The target is an integrase SAM-like N-terminal domain-containing protein from Enterococcus, and the sequence shown may be one domain of it.

Target sequence: MIKKYKKKNGIIAYMFKAHLGIDPVTGKKKYTTKRGFKSPQEAKKTYNRLMVQVEENDAVTNSQRLFSELADEWFEQYKNTVRESTYVAQKLAYKKHIFPLFRNLKISRISIPYCQKQVNHWYSYYKKYSNLIGLTSSVFKYA

Starting binder, the first reference: MSYKEIMNRSGSLFMELLMQIEKPDIEKLKESIEKTKDLISKIPENHIYYNFLKMILIMLEMILKHAEQ

The two are predicted to dock like this:
């Protein structure tokens, strides 16, 4: 990780290359190289500080996303793991049950009180919905 | 655990929730509840997915309670 090298003037110095994460627009990995540290300890200190900053930036970037954007990403990943009929059914379930709860809400705005309120409203509907489509499938479990 | 890993596991649990809404299965519900609890136990309360995972857990538990009636 930390590498020693000799400068043009003959002085020993230290360097590192760090992975900064993935560009959310292009999907490409981002890197940086830092050189010219006078000791491996100085290089490591800078590396550790940079990696903490990268984790904080990832959290901020994700917090600005709309819930619908995150869900779309999950569905794109999911699409290739199941049959098309399963994918379509899951997409319809999302649109019917979950999308109305969050619509265009940012992920950072999803709070426990908000979720509890939305889920309570949904459950009133779900009780009627489950009865209508015969979700008492435990009867068929014994067949 | 990285943000990417937590995001991917959260997405998997979300897909399991959607399946259980349409076709509940008591044993699979119990399994998904335990998986969701396990992931929640491994992340800090201020994590941006924490509240969403708690919502998944609440919904799974409600579906299970309804299915066991």
């Amino acid at each position: 990780m930390i590498k020693k090298y000799k400068k043009k003037n003959g002085i020993i110095a230290y360097m590192f290359k760090a992975h900064l994460g993935i560009d959310p627009v292009t999907g490409k990995k981002k890197y940086t190289t830092k050189r010219g540290f006078k000791s491996p300890q100085e290089a490591k200190k800078t590396y550790n500080r940079l990696m903490v900053q990268v984790e904080e930036n990832d959290a901020v970037t994700n917090s600005q996303r709309l819930f619908s954007e995150l869900a779309d990403e999950w569905f794109e990943q999911y699409k290739n793991t199941v049959r098309e009929s399963t994918y379509v059914a899951q997409k319809l379930a999302y649109k019917k049950h979950i999308f109305p709860l969050f619509r265009n809400l940012k992920i950072s705005r999803i709070s426990i009180p908000y979720c509890q309120k939305q889920v309570n409203h949904w459950y009133s509907y779900y009780k009627k919905y489950s009865n209508l489509i015969g979700l008492t499938s435990s009867v068929f479990k014994y067949a | 655990m990285s943000y990417k890993e937590i995001m991917n596991r959260s997405g998997s649990l979300f897909m399991e929730l959607l399946m259980q809404i349409e076709k509940p299965d008591i044993e699979k519900l119990k399994e998904s509840i335990e998986k969701t609890k396990d992931l929640i136990s491994k992340i800090p309360e201020n994590h941006i997915y924490y509240n969403f995972l708690k919502m998944i857990l609440i919904m799974l538990e409600m579906i299970l309670k309804h299915a066991e009636q």

Every structure and every verdict on binding below is computed; none of it has been measured.

The first mutant carries two substitutions, S10N and P24E. On the binder's first helix, Ser10 packs against the target's Trp74; in a loop, Pro24 rests on the target's Leu135. What the pair does to predicted binding is weaken it, so the reference stays as it was. Asn10 still meets Trp74, and Glu24 gains a hydrogen bond to Tyr126, but Pro24's nonpolar contact with Leu135 is gone, which may be part of the cost. The two substitutions are not separated.

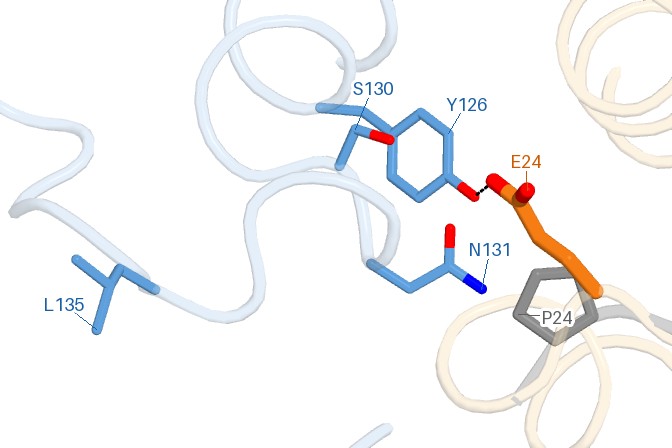
P24E, with the old side chain in gray, the new one in orange and target residues Tyr126, Ser130, Asn131 and Leu135 in blue. Dashes in these pictures mark polar contacts in a single prediction; the text counts only contacts that most of the models share.

The next mutant combines M15I and H66L. Met15, on the first helix, packs on the target's Trp74, Phe75 and Tyr78, and its backbone hydrogen-bonds to Gln90. His66, on the third helix, packs on Tyr123, Tyr126 and Lys127 and hydrogen-bonds to Ser130. Consider the two together, which tend to worsen binding in the prediction; neither is kept. Ile15 loses Trp74 and the backbone bond to Gln90. Leu66 keeps its packing, but its side chain cannot form a hydrogen bond, so losing Ser130 probably contributes. How the cost divides is unknown.

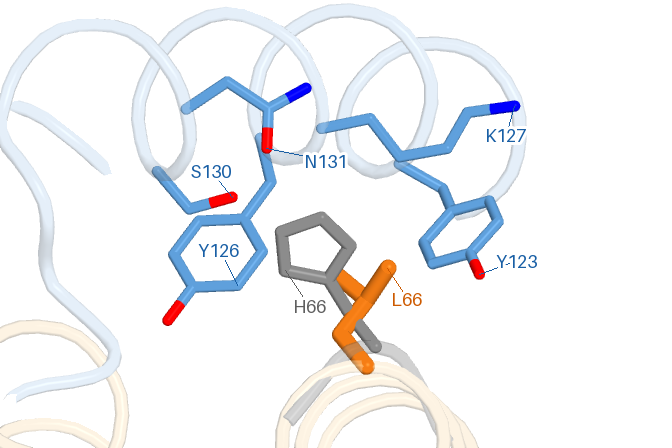
H66L, shown with target residues Tyr123, Tyr126, Lys127, Ser130 and Asn131.

N8Q and F52I come together. Asn8, on the first helix, only grazes the target's Gln77, while Phe52, on the third, packs on Phe67 and Trp74. In this model, the pair appears to leave the binder better at binding the target, and both substitutions enter the reference. Gln8 makes the same slight contact as before. Ile52 keeps Phe67 but gives up Trp74, which the binder's Met7 now packs against. A smaller side chain at position 52 may suit the space better, though the pair leaves the credit shared.

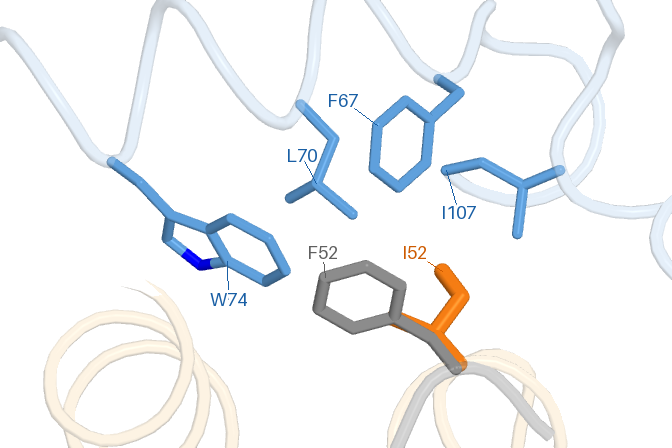
F52I, shown with target residues Phe67, Leu70, Trp74 and Ile107.

F14I changes the first helix, where Phe14 packs on four target residues: Phe67, Trp74, Tyr94 and Ile98. Computed against the reference, the outcome is strongly negative for binding, and Phe14 stays. The model cannot place this mutant with confidence, so there are no new contacts to read. Isoleucine is also nonpolar, but it is smaller and not aromatic, so it probably fills this site poorly.

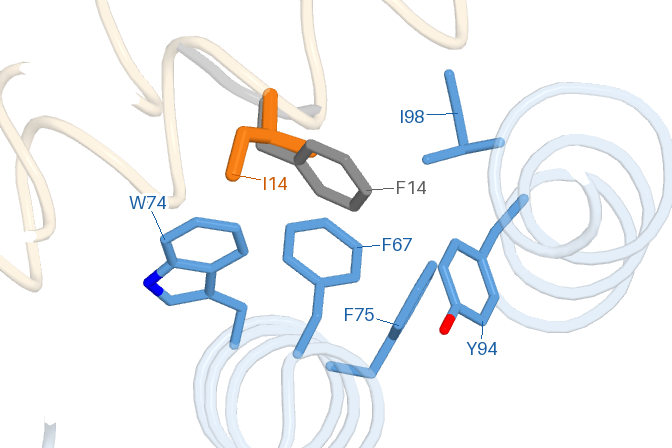
F14I laid onto the earlier design's pose, with target residues Phe67, Trp74, Phe75, Tyr94 and Ile98.

F14G tests the same position, and the same four contacts, with no side chain beyond a hydrogen. Should it be adopted, the model expects the target to be held far more weakly, so the reference is unchanged. Again the complex has no reliable predicted arrangement. The likely reason is simple: glycine leaves nothing to fill the space among Phe67, Trp74, Tyr94 and Ile98.

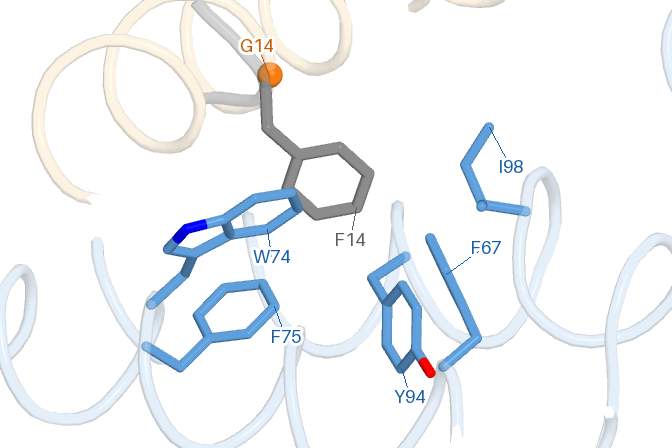
F14G laid onto the earlier design's pose, with target residues Phe67, Trp74, Phe75, Tyr94 and Ile98.

M7W lies near the start of the first helix. In the reference, Met7 packs on the target's Leu70, Glu73 and Trp74, and its backbone hydrogen-bonds to Trp74. What M7W does to predicted binding is strengthen it, and Trp7 joins the reference. The new side chain packs on Glu73, Trp74 and Gln77, giving up Leu70, while the backbone bond remains. Tryptophan's larger aromatic surface probably suits the neighboring Trp74.

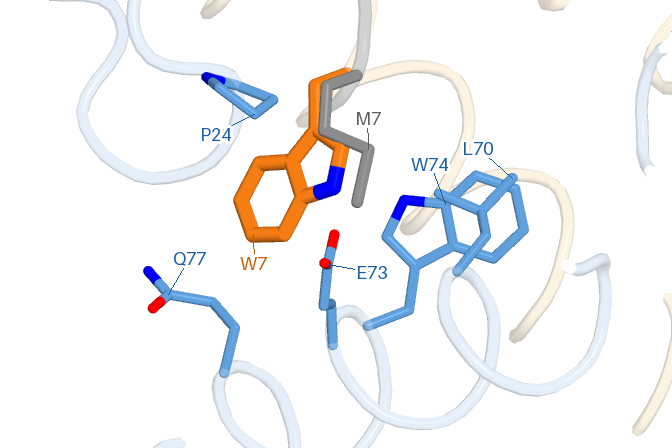
M7W, shown with target residues Pro24, Leu70, Glu73, Trp74 and Gln77.

I21S and I63D are made together, one on each of the two contacting helices. Ile21 packs on the target's His97, Trp122 and Tyr126; Ile63 shares Trp122 and Tyr126 with it. Consider this double mutant, which is predicted to worsen binding greatly; both isoleucines stay. No trustworthy pose emerges. Putting a polar and a charged side chain where two nonpolar ones met aromatic rings is a likely cause, but the model does not say which substitution does more harm.

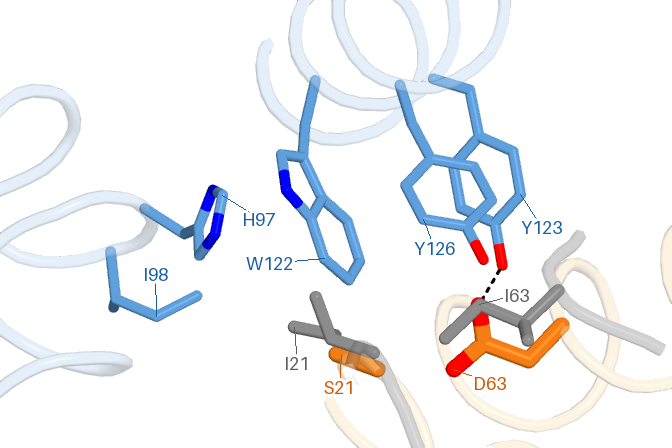
I21S and I63D, shown with target residues His97, Ile98, Trp122, Tyr123 and Tyr126.

I52W returns to the third helix, where the reference's Ile52 packs on the target's Phe67 and Ile107. In this model, the substitution appears to leave the binder far worse at binding the target, and it is dropped. Yet Trp52 touches Phe67, Trp74 and Ile98, so the contact list alone does not explain the loss. Tryptophan may simply be too bulky here, which fits with the smaller isoleucine having arrived in a favorable pair.

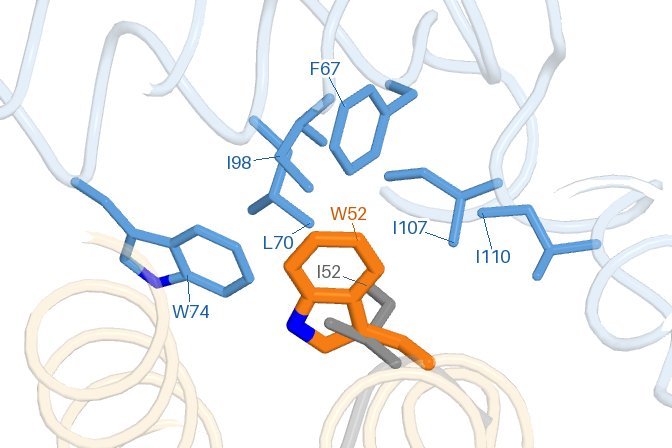
I52W, shown with target residues Phe67, Leu70, Trp74, Ile98, Ile107 and Ile110.

L17F alters a first-helix residue at the margin of the interface: Leu17 makes only slight contact with the target's Ile98. Computed against the reference, the outcome is negative for binding, and Leu17 is retained. Phe17 does pack on Ile98, but the binder's Ile21 loses Trp122 and Glu22 loses Ala93. The larger ring may gain its own contact at its neighbors' expense.

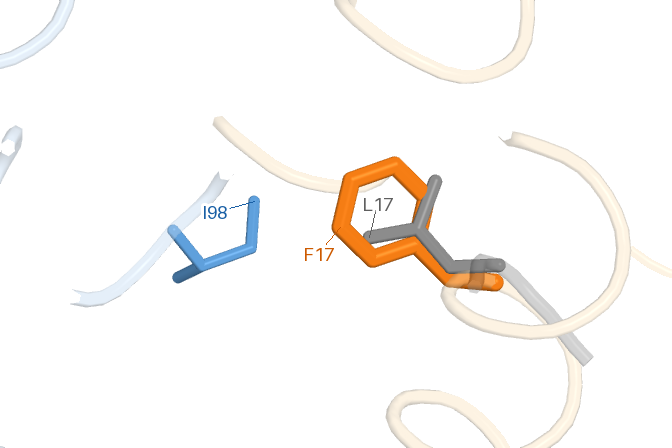
L17F, shown with target residue Ile98.

S10F replaces the small Ser10, which packs on the target's Trp74 from the first helix. Should it be adopted, the prediction is that the target will be held far more weakly, so serine remains. Phe10 no longer packs on Trp74 and only brushes Leu70. Nearby, Trp7 loses its backbone hydrogen bond to Trp74 and its packing on Gln77. Phenylalanine is much larger than serine, and probably disturbs this stretch of the helix.

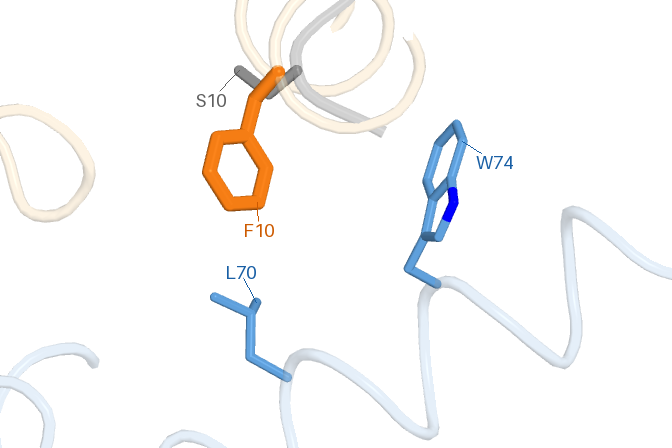
S10F, shown with target residues Leu70 and Trp74.

E22S concerns the first helix, where Glu22 packs on the target's Ala93 and Tyr129 and hydrogen-bonds to His97 and Tyr129. What the substitution does to predicted binding is leave it about as it is, and the reference keeps glutamate. Ser22 has only light contact with Ala93, Tyr129 and Ile133. The lost hydrogen bonds therefore seem to count for little in this model.

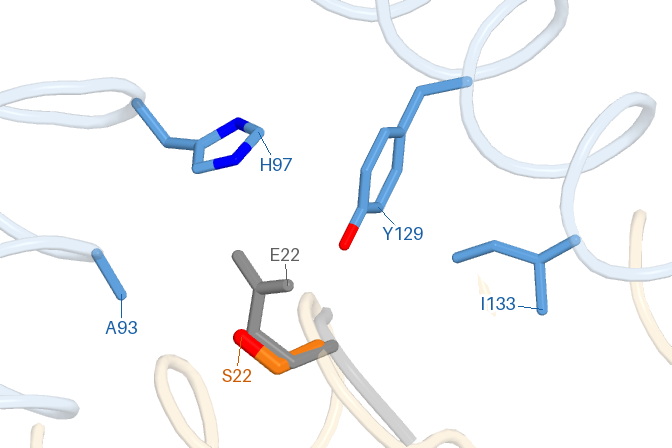
E22S, shown with target residues Ala93, His97, Tyr129 and Ile133.

E22M puts a nonpolar side chain in place of the same glutamate, with the same contacts to Ala93, His97 and Tyr129 at stake. Consider this mutant, which tends to leave predicted binding alone; it is not carried forward. Met22 packs on Ala89, Gln90 and Ala93 instead. This new nonpolar packing may offset the hydrogen bonds that methionine cannot replace.

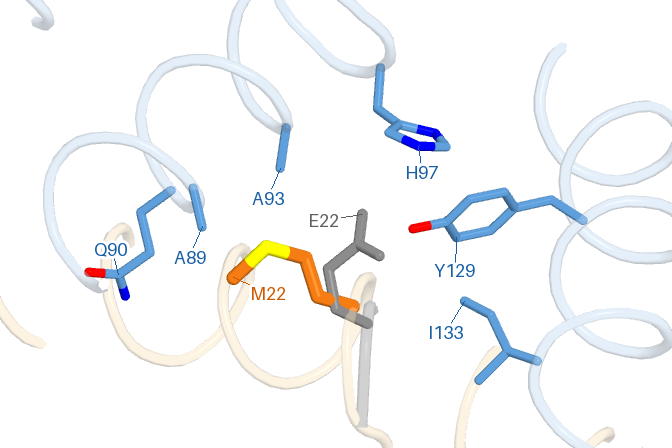
E22M, shown with target residues Ala89, Gln90, Ala93, His97, Tyr129 and Ile133.

K4H and G11L both fall on the first helix. Lys4 packs on the target's Gly27, and Gly11 is only just within reach of Trp74. In this model, the pair appears to leave the binder about as good at binding the target, and the reference does not change. His4 has no steady contact. Leu11 packs on Trp74 and Gln77, while Trp7 loses its backbone bond to Trp74. Leucine's added nonpolar contact may be balanced by losses elsewhere.

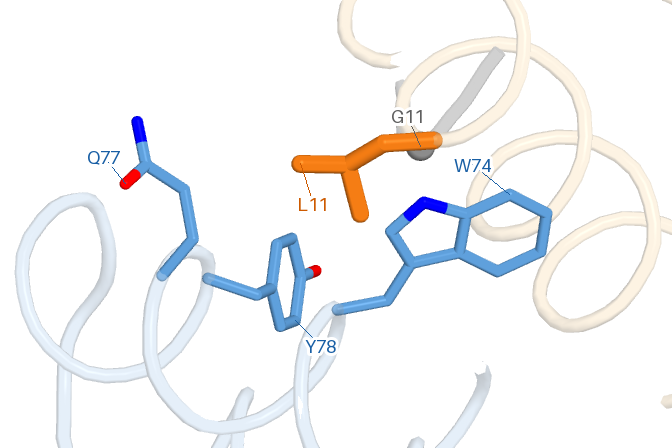
G11L, shown with target residues Trp74, Gln77 and Tyr78.

M62Q sits on the third helix, where Met62 packs on the target's Val119, Asn120 and Tyr123. Computed against the reference, the outcome is roughly flat for binding, and methionine is kept. Gln62 retains only Tyr123. The lost packing seems to matter little here, perhaps because glutamine is of similar size and can still cover that ring.

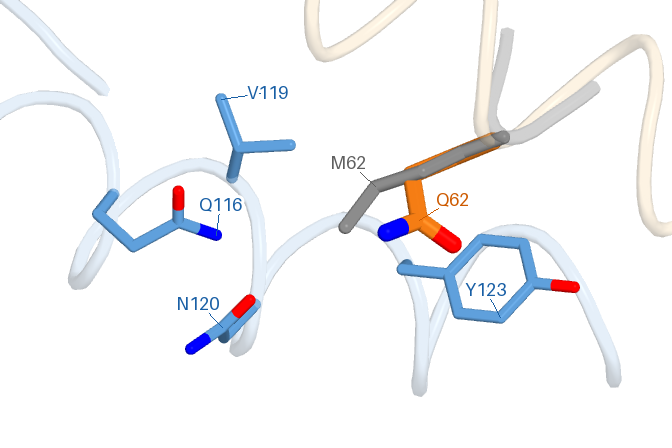
M62Q, shown with target residues Gln116, Val119, Asn120 and Tyr123.

I63P and Q69F are combined. Ile63, on the third helix, packs on the target's Trp122 and Tyr126; Gln69, at the chain's end, has a faint contact with Tyr123. Should both be adopted, the target is expected to be held more weakly, so neither is. Pro63 merely skims Tyr123, and Phe69 finds no lasting contact. Proline fits poorly within a helix, a probable source of trouble, though the pair does not isolate it.

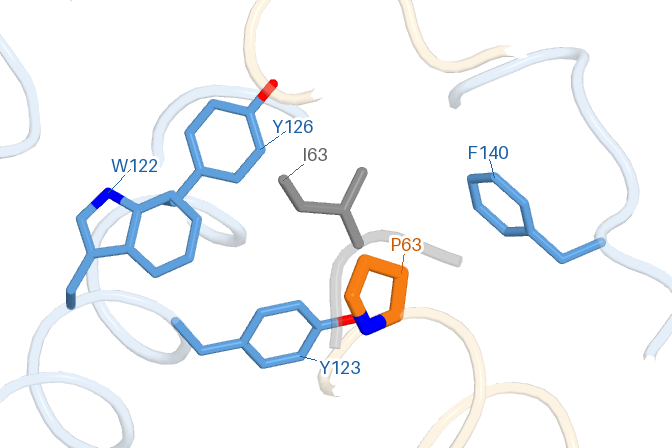
I63P, shown with target residues Trp122, Tyr123, Tyr126 and Phe140.

M59N is another third-helix substitution. Met59 packs on the target's Ile98, Val119 and Trp122. What M59N does to predicted binding is weaken it severely, and methionine stays. Asn59 gains a hydrogen bond to Gln118 and keeps Val119, but loses Ile98 and Trp122. A shorter, polar side chain is probably a poor substitute in this nonpolar setting.

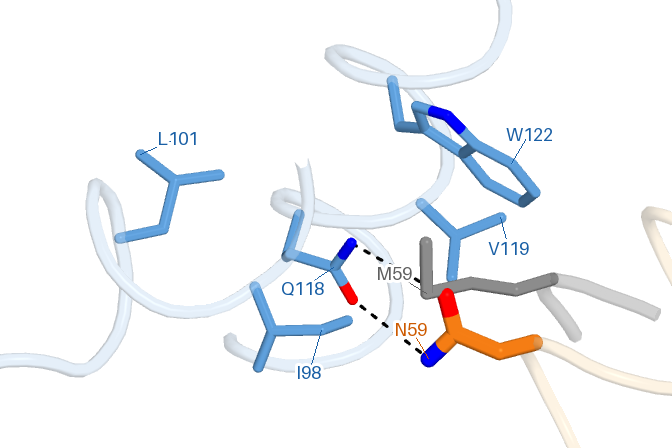
M59N, shown with target residues Ile98, Leu101, Gln118, Val119 and Trp122.

M15D revisits Met15, which packs on the target's Trp74, Phe75 and Tyr78 while its backbone bonds to Gln90. Consider this single substitution, which is predicted to worsen binding greatly; the reference holds. The mutant's pose is too uncertain to interpret. A negative charge set among three aromatic residues is the likely problem.

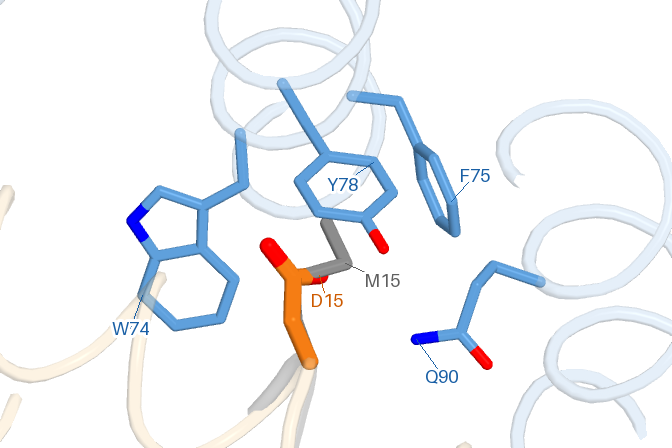
M15D laid onto the earlier design's pose, with target residues Trp74, Phe75, Tyr78 and Gln90.

Y49R changes the start of the third helix, where Tyr49 hydrogen-bonds to the target's Arg65 and packs on Leu70. In this model, the mutant appears far worse at binding the target, and tyrosine remains. No dependable pose is found. Arginine would bring a second positive charge close to Arg65, and repulsion between them is a reasonable explanation.

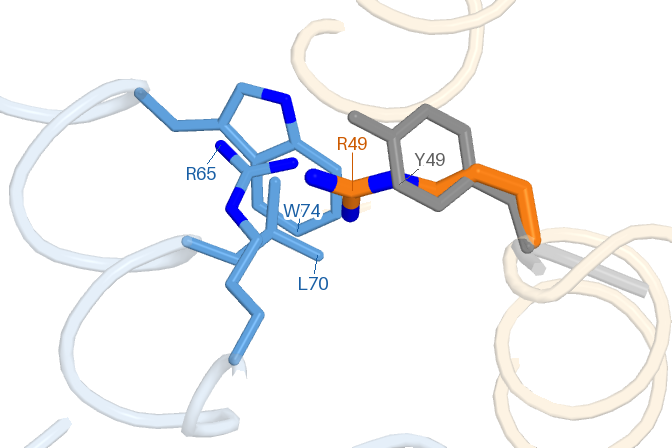
Y49R laid onto the earlier design's pose, with target residues Arg65, Leu70 and Trp74.

The best design overall is therefore the reference carrying N8Q, F52I and M7W, predicted to bind far better than the starting binder.

Final binder: MSYKEIWQRSGSLFMELLMQIEKPDIEKLKESIEKTKDLISKIPENHIYYNILKMILIMLEMILKHAEQ

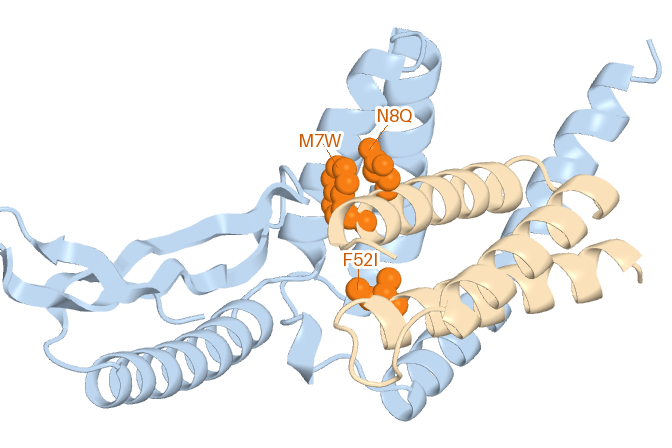
The whole final complex, with the target in pale blue, the binder in pale orange and the side chains that differ from the start as orange spheres.

For this target, the predictions favor two binder helices that present nonpolar side chains to a largely aromatic surface. Position 14 carries much of the interface and wants phenylalanine: both smaller replacements fail badly. Position 7 favors tryptophan beside Trp74, and position 59 favors methionine over a short polar residue. Position 15 should stay nonpolar, and certainly not acidic; methionine looks preferable to isoleucine, though that comparison came with a second change. Positions 21 and 63 also seem to need their isoleucines, but they were tested only in combinations.

Size matters as much as polarity. Position 52 appears to favor isoleucine and rejects tryptophan, position 10 is best kept small, and position 17 does better with leucine than phenylalanine. At position 49, tyrosine suits Arg65, whereas a positive charge should be avoided. Histidine at 66, with its hydrogen bond to Ser130, is worth keeping, with the caution that its replacement was never tested alone. Positions 22 and 62 are tolerant, and so, as a pair, are 4 and 11, which makes them the safer places to vary for other purposes.